# Study Guide: A Nanobody Against a Planctomycetota Phosphoesterase

The target is a phosphoesterase from Planctomycetota, possibly one domain of the full protein.

Target sequence: MLIGVMSDTHDNLPKIAAALQLFAGRGVAVILHAGDYVAPFALKLLLKTGIPLVGVLGNNDGERAGLKALCATLYDPPHRLHLGGRLVLLTHDPAGLPSQPEADLIVHGHTHSACIERGEPLVVNPGEAGGWLTGTCTVGVVDLDTMQAEIADLGPQETTPI

Starting nanobody, numbered straight along the chain: QVQLQESGGGLVQAGGSLRLSCAASAAISSDDVFGWYRQAPGKERAAAAAAIDDDETYAADSVKGRFTISRDNAKNTVYLQMNSLKPEDTAVYYCAAVKFPPFIPGYWGQGTQVTVSS

Predicted structure:
Amino acid sequence: MLIGVMSDTHDNLPKIAAALQLFAGRGVAVILHAGDYVAPFALKLLLKTGIPLVGVLGNNDGERAGLKALCATLYDPPHRLHLGGRLVLLTHDPAGLPSQPEADLIVHGHTHSACIERGEPLVVNPGEAGGWLTGTCTVGVVDLDTMQAEIADLGPQETTPI
Amino acid sequence: QVQLQESGGGLVQAGGSLRLSCAASAAISSDDVFGWYRQAPGKERAAAAAAIDDDETYAADSVKGRFTISRDNAKNTVYLQMNSLKPEDTAVYYCAAVKFPPFIPGYWGQGTQVTVSS
């Protein structure tokens, strides 16, 4: 089972679209979103692909009721789920987690810095999909059968047409 | 490739109005998604308004009731009507578009300056 991992989309409609196109092209079965959508209109674009999305709320997600009204699978962090025979821990800010949380996979955001920490658990920060802070726009793809993860680049944050 | 060109910015006194235009180089359909964003000096770019389709629009709380996004699909143009302008609305305004379906990577315009004097 391939899953798409994304975070910190921060209303960037062009990069949300790039992420969704990448995930659809890879045959991603589920999207995990680690928070900071931020407005309901951006979440609505995320949902237009029809790929199941499970998410947590981030520190910039002030429209909590509006976001939850659009998507029943948005949770307060941390959220634990069973997916592809794995125990997955989805959070926004990992600072509140115990030093050795029980999970096969931890997905988080908040730092805007893409990182894969291989081991048990596998830890994936997909980076920021929105790219506003770093200028680098990224998502993650995780194969839950092999526990292999990759960071995929969505292209630079540019103001001119390609 | 789709290109976007913003126009209609300029200098306006507080309380005034402006209409921004975003001309697209390709046909616009009712399912295409558009957004207007702004970047004030020293601030990050933030969404001001968005249109998910012909019928559903959003506006940020700071501009709600004052800014209205609309589209004219026959002219391949998206508009931002800005009323009751305040000095805080001073920013470079950018148009963005996502063509749907299929999902095609979105596009940015080059921006237009809006300056609101007190």

Every structure here is modelled, and every verdict on binding is computed from such models; nothing has been measured.

## CDR3 and CDR2 against Leu13, Phe41 and Lys44

Does Ala96Tyr with Val98Tyr leave the predicted affinity of the binder intact?

Result: No, predicted affinity drops sharply. In the starting design, the first incumbent, binder Ala96 sits against target Pro14, and binder Val98 nestles among target Leu13, Ala17 and Leu45. Both are in CDR3. With two tyrosines, the model no longer places either side chain reliably. A likely reason is size, since both newcomers are much bulkier, but the pair cannot be separated. The incumbent stays.

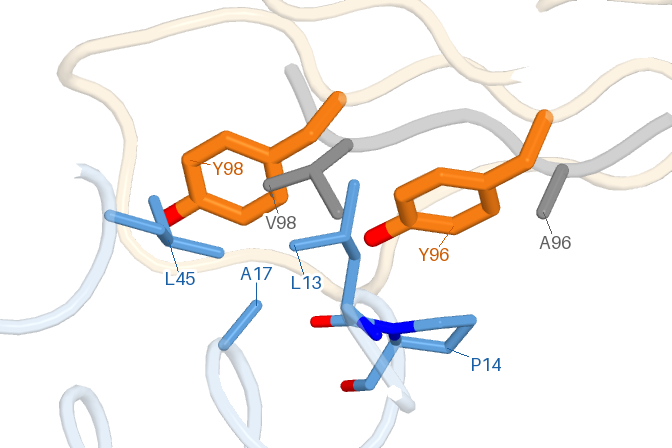
Close-up of Ala96Tyr and Val98Tyr, old side chains gray and new ones orange, with target Leu13, Pro14, Ala17 and Leu45 in blue. Throughout, dashed lines are the polar contacts of just the one model drawn; the text follows the consensus of the predictions, so the two can differ.

Is the Ala50Phe and Glu56Ile variant predicted to bind the target less well than the incumbent?

Result: Yes, less well. In CDR2 of the incumbent, Ala50 touches target Phe41, while Glu56 forms a salt bridge with target Lys44. Neither replacement is placed with confidence. Isoleucine carries no charge, so losing the partner for Lys44 probably hurts, though the larger Phe50 may share the blame. The incumbent stays.

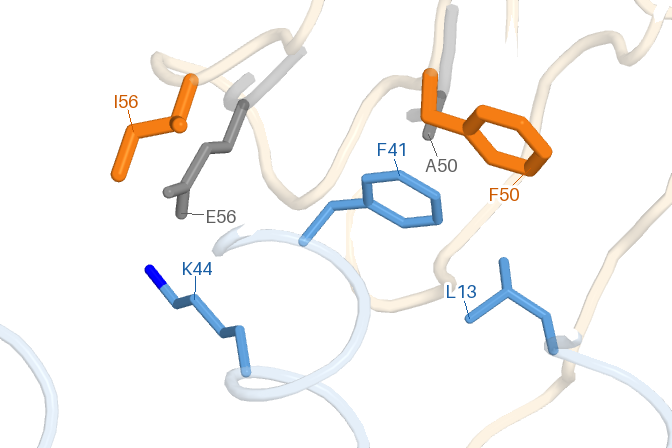
Close-up of Ala50Phe and Glu56Ile, with target Leu13, Phe41 and Lys44.

What would you expect if Phe34Leu and Ile52Leu were applied together to the incumbent?

Result: Expect weaker binding, according to the prediction. Phe34, in CDR1, only grazes target Leu13, and so does Leu34. In CDR2, position 52 keeps its contacts with target Phe41 and Lys44. Binder Tyr107 even gains a contact with target Glu158. The contacts do not explain the loss, and the incumbent stays.

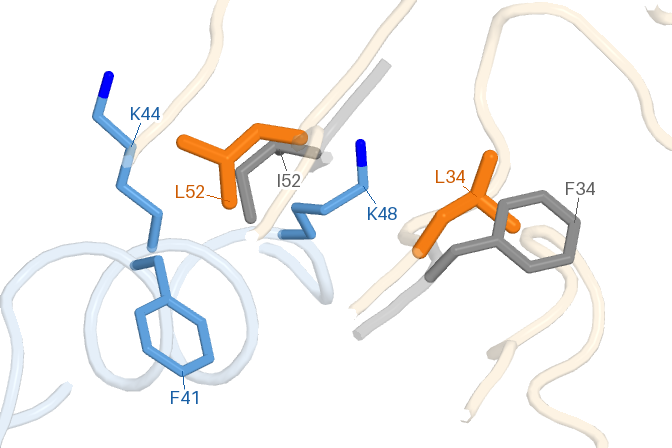
Close-up of Phe34Leu and Ile52Leu, with target Phe41, Lys44 and Lys48.

Would Tyr58Phe plus Val98Leu make the binder better?

Result: Probably not; the design looks much worse in the predictions. Tyr58, in CDR2, lies on target Phe41, and Val98 has the three neighbors described earlier. Both changes look mild: one removes a hydroxyl, the other slightly enlarges an aliphatic side chain. Yet neither new residue is placed confidently. The contacts offer no clear reason for so large a drop, and the incumbent stays.

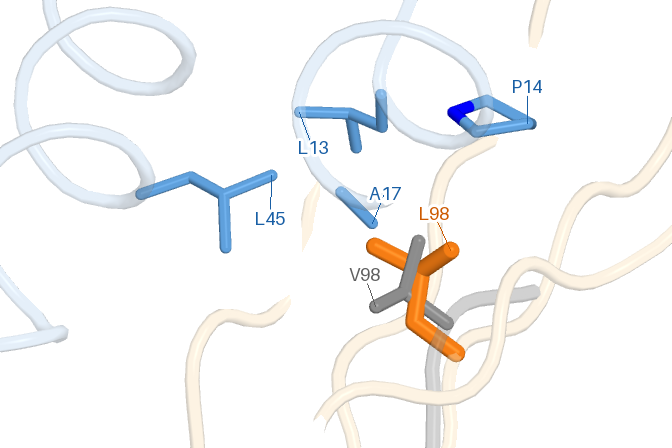
Close-up of Val98Leu, with target Leu13, Pro14, Ala17 and Leu45.

Weaker or stronger: the binder with Ala50Ile and Tyr58Leu?

Result: Weaker, and by a wide margin in the predictions. Both original residues touch target Phe41; neither replacement has a dependable position in the model. Leucine lacks tyrosine's aromatic ring, which may matter beside a phenylalanine, but Ile50 also adds bulk and the two effects are tangled. The incumbent stays.

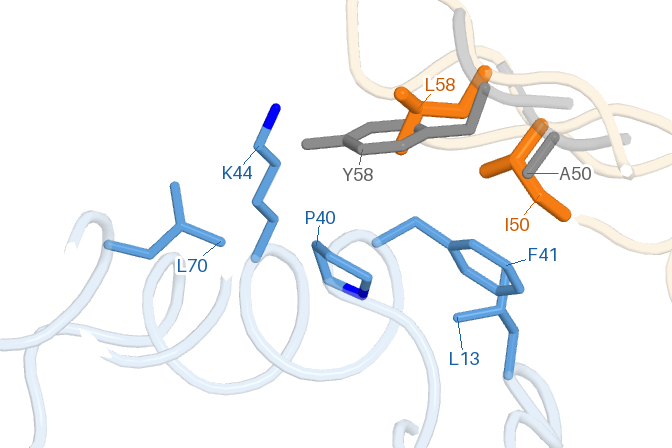
Close-up of Ala50Ile and Tyr58Leu, with target Leu13, Pro40, Phe41, Lys44 and Leu70.

## Phe34, Gly35 and position 58

Does Phe34Met with Gly35Asn leave the predicted affinity intact?

Result: No, predicted affinity drops sharply. These CDR1 neighbors make only marginal contact with target Leu13, and the model cannot settle their replacements. Asn35 puts a polar side chain where glycine has none, a plausible cost near a greasy leucine. Met34 changes at the same time, so the cause remains open. The incumbent stays.

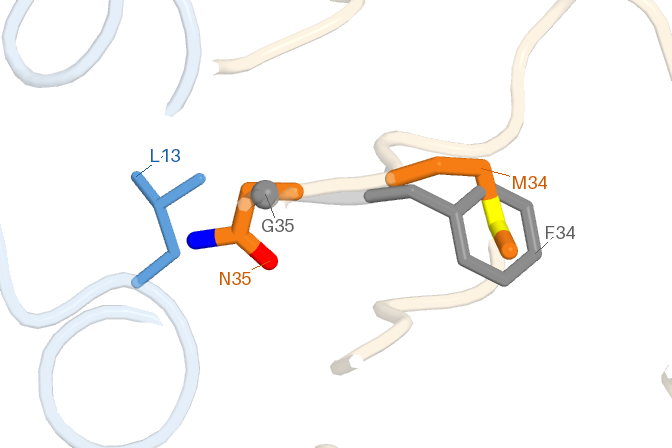
Close-up of Phe34Met and Gly35Asn, with target Leu13.

Is the Tyr58His and Val98Arg variant predicted to bind less well than the incumbent?

Result: Yes, far less well. Tyr58 gives up its place on target Phe41, and Val98 its place among Leu13, Ala17 and Leu45, with no trustworthy position for either successor. Arginine brings a positive charge to a nonpolar cluster, which probably costs a good deal; the share due to His58 is unknown. The incumbent stays.

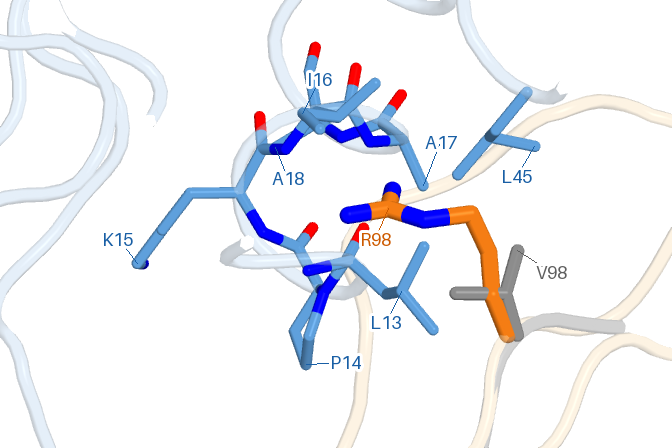
Close-up of Val98Arg, laid onto the earlier design's pose, with target Leu13, Pro14, Lys15, Ile16, Ala17, Ala18 and Leu45.

What would you expect from Tyr58Ile, made alone?

Result: Expect weaker binding, as predicted. Ile58 still meets target Phe41, but binder Ala47, Ala50 and Ile52 all lose their contacts with that residue. In exchange, Tyr37 touches target Asp11, and Arg45 packs against and hydrogen-bonds to target His10. Here position 58 is isolated: an aliphatic side chain without a ring seems a poorer partner for Phe41. The incumbent stays.

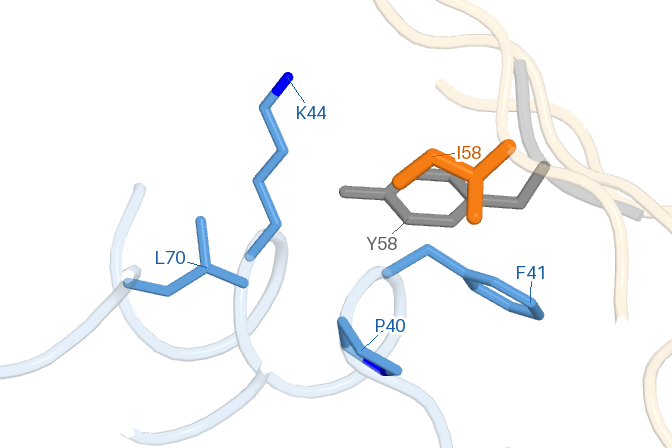
Close-up of Tyr58Ile, with target Pro40, Phe41, Lys44 and Leu70.

Would Phe34Leu plus Gly35Leu make the binder better?

Result: Probably not; it looks much worse in the predictions. The original pair only skims target Leu13, and the new pair has no reliable placement. Leu35 adds a sizeable side chain where there was none, so crowding is a reasonable suspicion, though Leu34 could contribute. The incumbent stays.

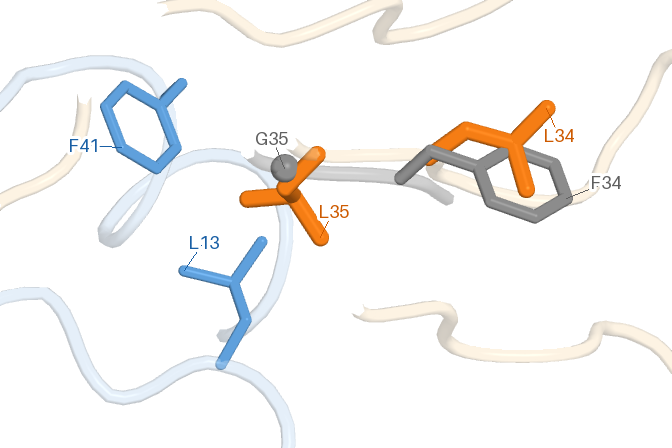
Close-up of Phe34Leu and Gly35Leu, with target Leu13 and Phe41.

Weaker or stronger: the binder with Tyr58Trp, made alone?

Result: Stronger, by a wide margin in the predictions. Trp58 keeps the contact with target Phe41 and adds target Ala39. In CDR3, Pro105 now meets target Pro14 and Ala17, and Tyr107 meets Pro14. The larger aromatic surface is the likely benefit, and no other change shares the credit. This design becomes the incumbent, so Trp58 is carried forward.

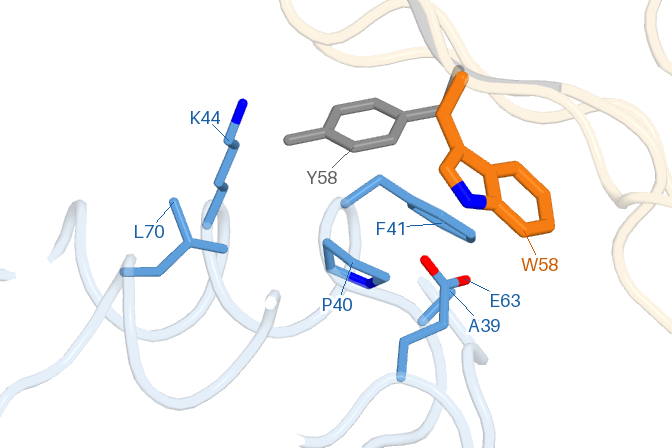
Close-up of Tyr58Trp, with target Ala39, Pro40, Phe41, Lys44, Glu63 and Leu70.

Does Phe34Glu with Val98Met, added to the Trp58 design, leave the predicted affinity intact?

Result: No, predicted affinity drops sharply. Glu34 still just reaches target Leu13, while Met98 keeps Val98's contacts and adds target Pro14. Trp58 gains a hydrogen bond to target Glu63, Phe103 a contact with Gln21, and Trp108 one with Glu158. Against that, Phe103 loses target Leu45 and Lys48, and Pro105 loses Pro14. A negative charge beside Leu13 may be the main cost, but the pair hides which change matters. The incumbent stays.

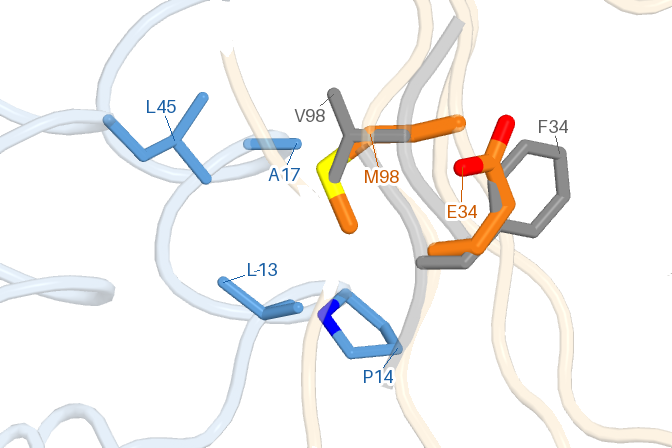
Close-up of Phe34Glu and Val98Met, with target Leu13, Pro14, Ala17 and Leu45.

Is the Gly35Ala and Gly106Phe variant predicted to bind less well than the incumbent?

Result: Yes, less well. Ala35 gains contacts with target Leu13 and Phe41, whereas Phe106, in CDR3, reaches target Pro14 no better than glycine did. Nearby, Tyr107 loses both its hydrogen bond to target Lys15 and its packing there. That loss may outweigh the gains at position 35. The incumbent stays.

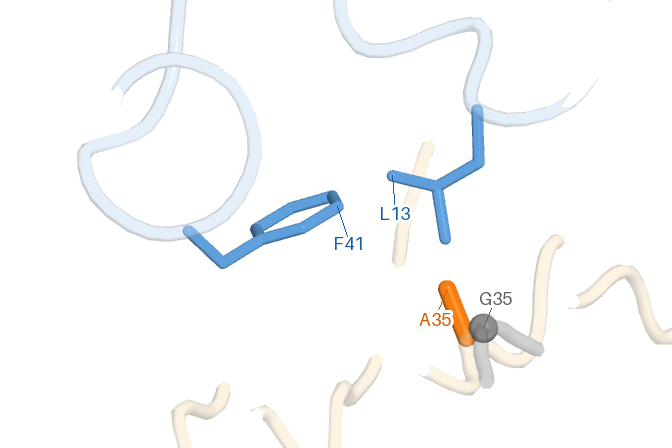
Close-up of Gly35Ala, with target Leu13 and Phe41.

## The lysine edge and the CDR3 tip

What would you expect from Asp31Glu and Glu56Asp together?

Result: Expect stronger binding, by the prediction. Position 31, in CDR1, remains at the fringe of target Lys48, and Asp56 keeps both the packing and the salt bridge with target Lys44. Each change preserves the negative charge, which suits a lysine, but the listed contacts do not show where the improvement comes from. Both changes are carried forward in the new incumbent.

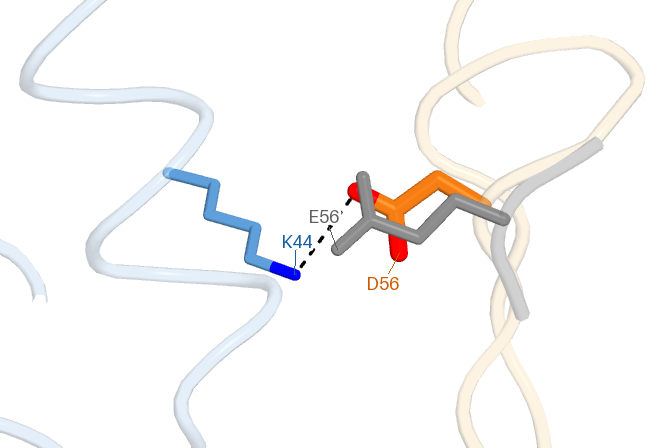
Close-up of Glu56Asp, with target Lys44.

Would Phe100Tyr plus Pro105Tyr, both in CDR3, make the binder better?

Result: Probably, yes, according to the prediction. Tyr100 keeps the contact with target Lys48 and adds Thr49. Tyr105 is less engaged than Pro105 was: it loses target Pro14 and only brushes Ala17. Elsewhere, Glu31 gains a salt bridge and a backbone hydrogen bond to Lys48, and Tyr37 packs against Leu13. Phe103 loses Ala17, Leu20 and its backbone hydrogen bond to Gln21. The new charge pairing at Lys48 probably helps, though the two tyrosines cannot be credited separately. Both are carried forward.

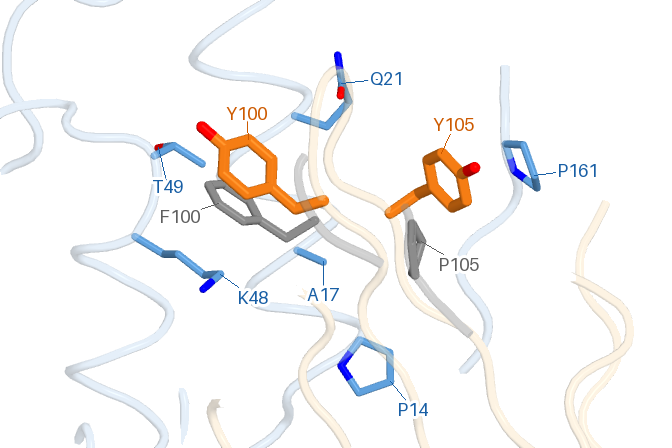
Close-up of Phe100Tyr and Pro105Tyr, with target Pro14, Ala17, Gln21, Lys48, Thr49 and Pro161.

Weaker or stronger: the binder with Ile52Met and Phe103His?

Result: Neither; predicted binding is about the same. Met52 keeps target Phe41 and Lys44 and adds Leu45. His103 has only a faint contact with target Gln21, where Phe103 had a fuller one. Tyr37 gains target Trp132. Small gains and losses may cancel. The incumbent stays.

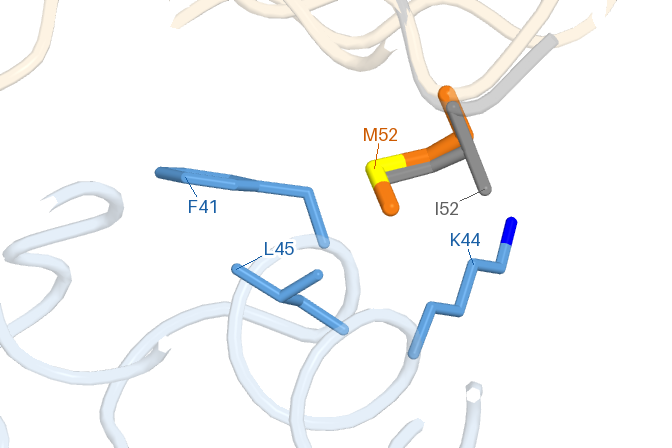
Close-up of Ile52Met, with target Phe41, Lys44 and Leu45.

## The final design

The best design overall is the last incumbent, with Asp31Glu, Glu56Asp, Tyr58Trp, Phe100Tyr and Pro105Tyr. It is predicted to bind far better than the start.

Final sequence: QVQLQESGGGLVQAGGSLRLSCAASAAISSEDVFGWYRQAPGKERAAAAAAIDDDDTWAADSVKGRFTISRDNAKNTVYLQMNSLKPEDTAVYYCAAVKYPPFIYGYWGQGTQVTVSS

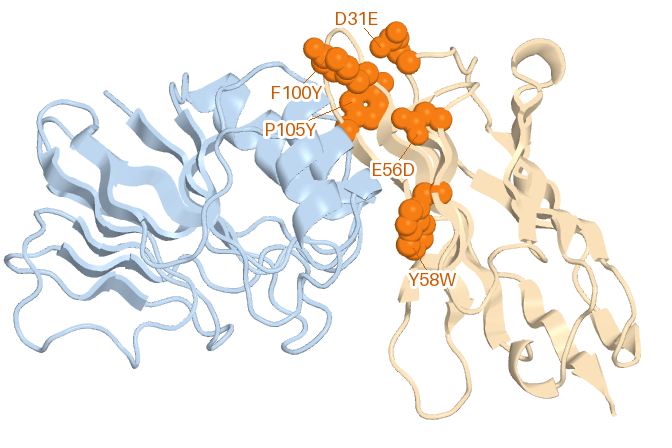
The whole final complex, target pale blue and binder pale orange, with side chains that differ from the start as orange spheres.

## What this target wants from a binder

The predictions favor a broad aromatic at position 58, against target Phe41 and Ala39. Tryptophan beats tyrosine there, and isoleucine does worse, each tested alone.

They also favor acids facing the target's lysines: Asp56 pairs with Lys44 and Glu31 with Lys48. Tyr100 fits beside Lys48 and Thr49, but its benefit is not separated from that of Tyr105, whose own contacts are slight.

Around target Leu13, Ala17 and Leu45, the safest choice is to keep Val98: tyrosine, leucine, arginine and methionine all appear in losing pairs. The same caution covers Phe34, Gly35 and the small Ala50 and Ala96, where every change tried sits in a losing pair. Position 52 looks more forgiving, as methionine came in a neutral pair, though leucine came in a losing one.

What to avoid, then, is losing the ring at 58 or the charge at 56, and, more tentatively, adding bulk or charge near Leu13.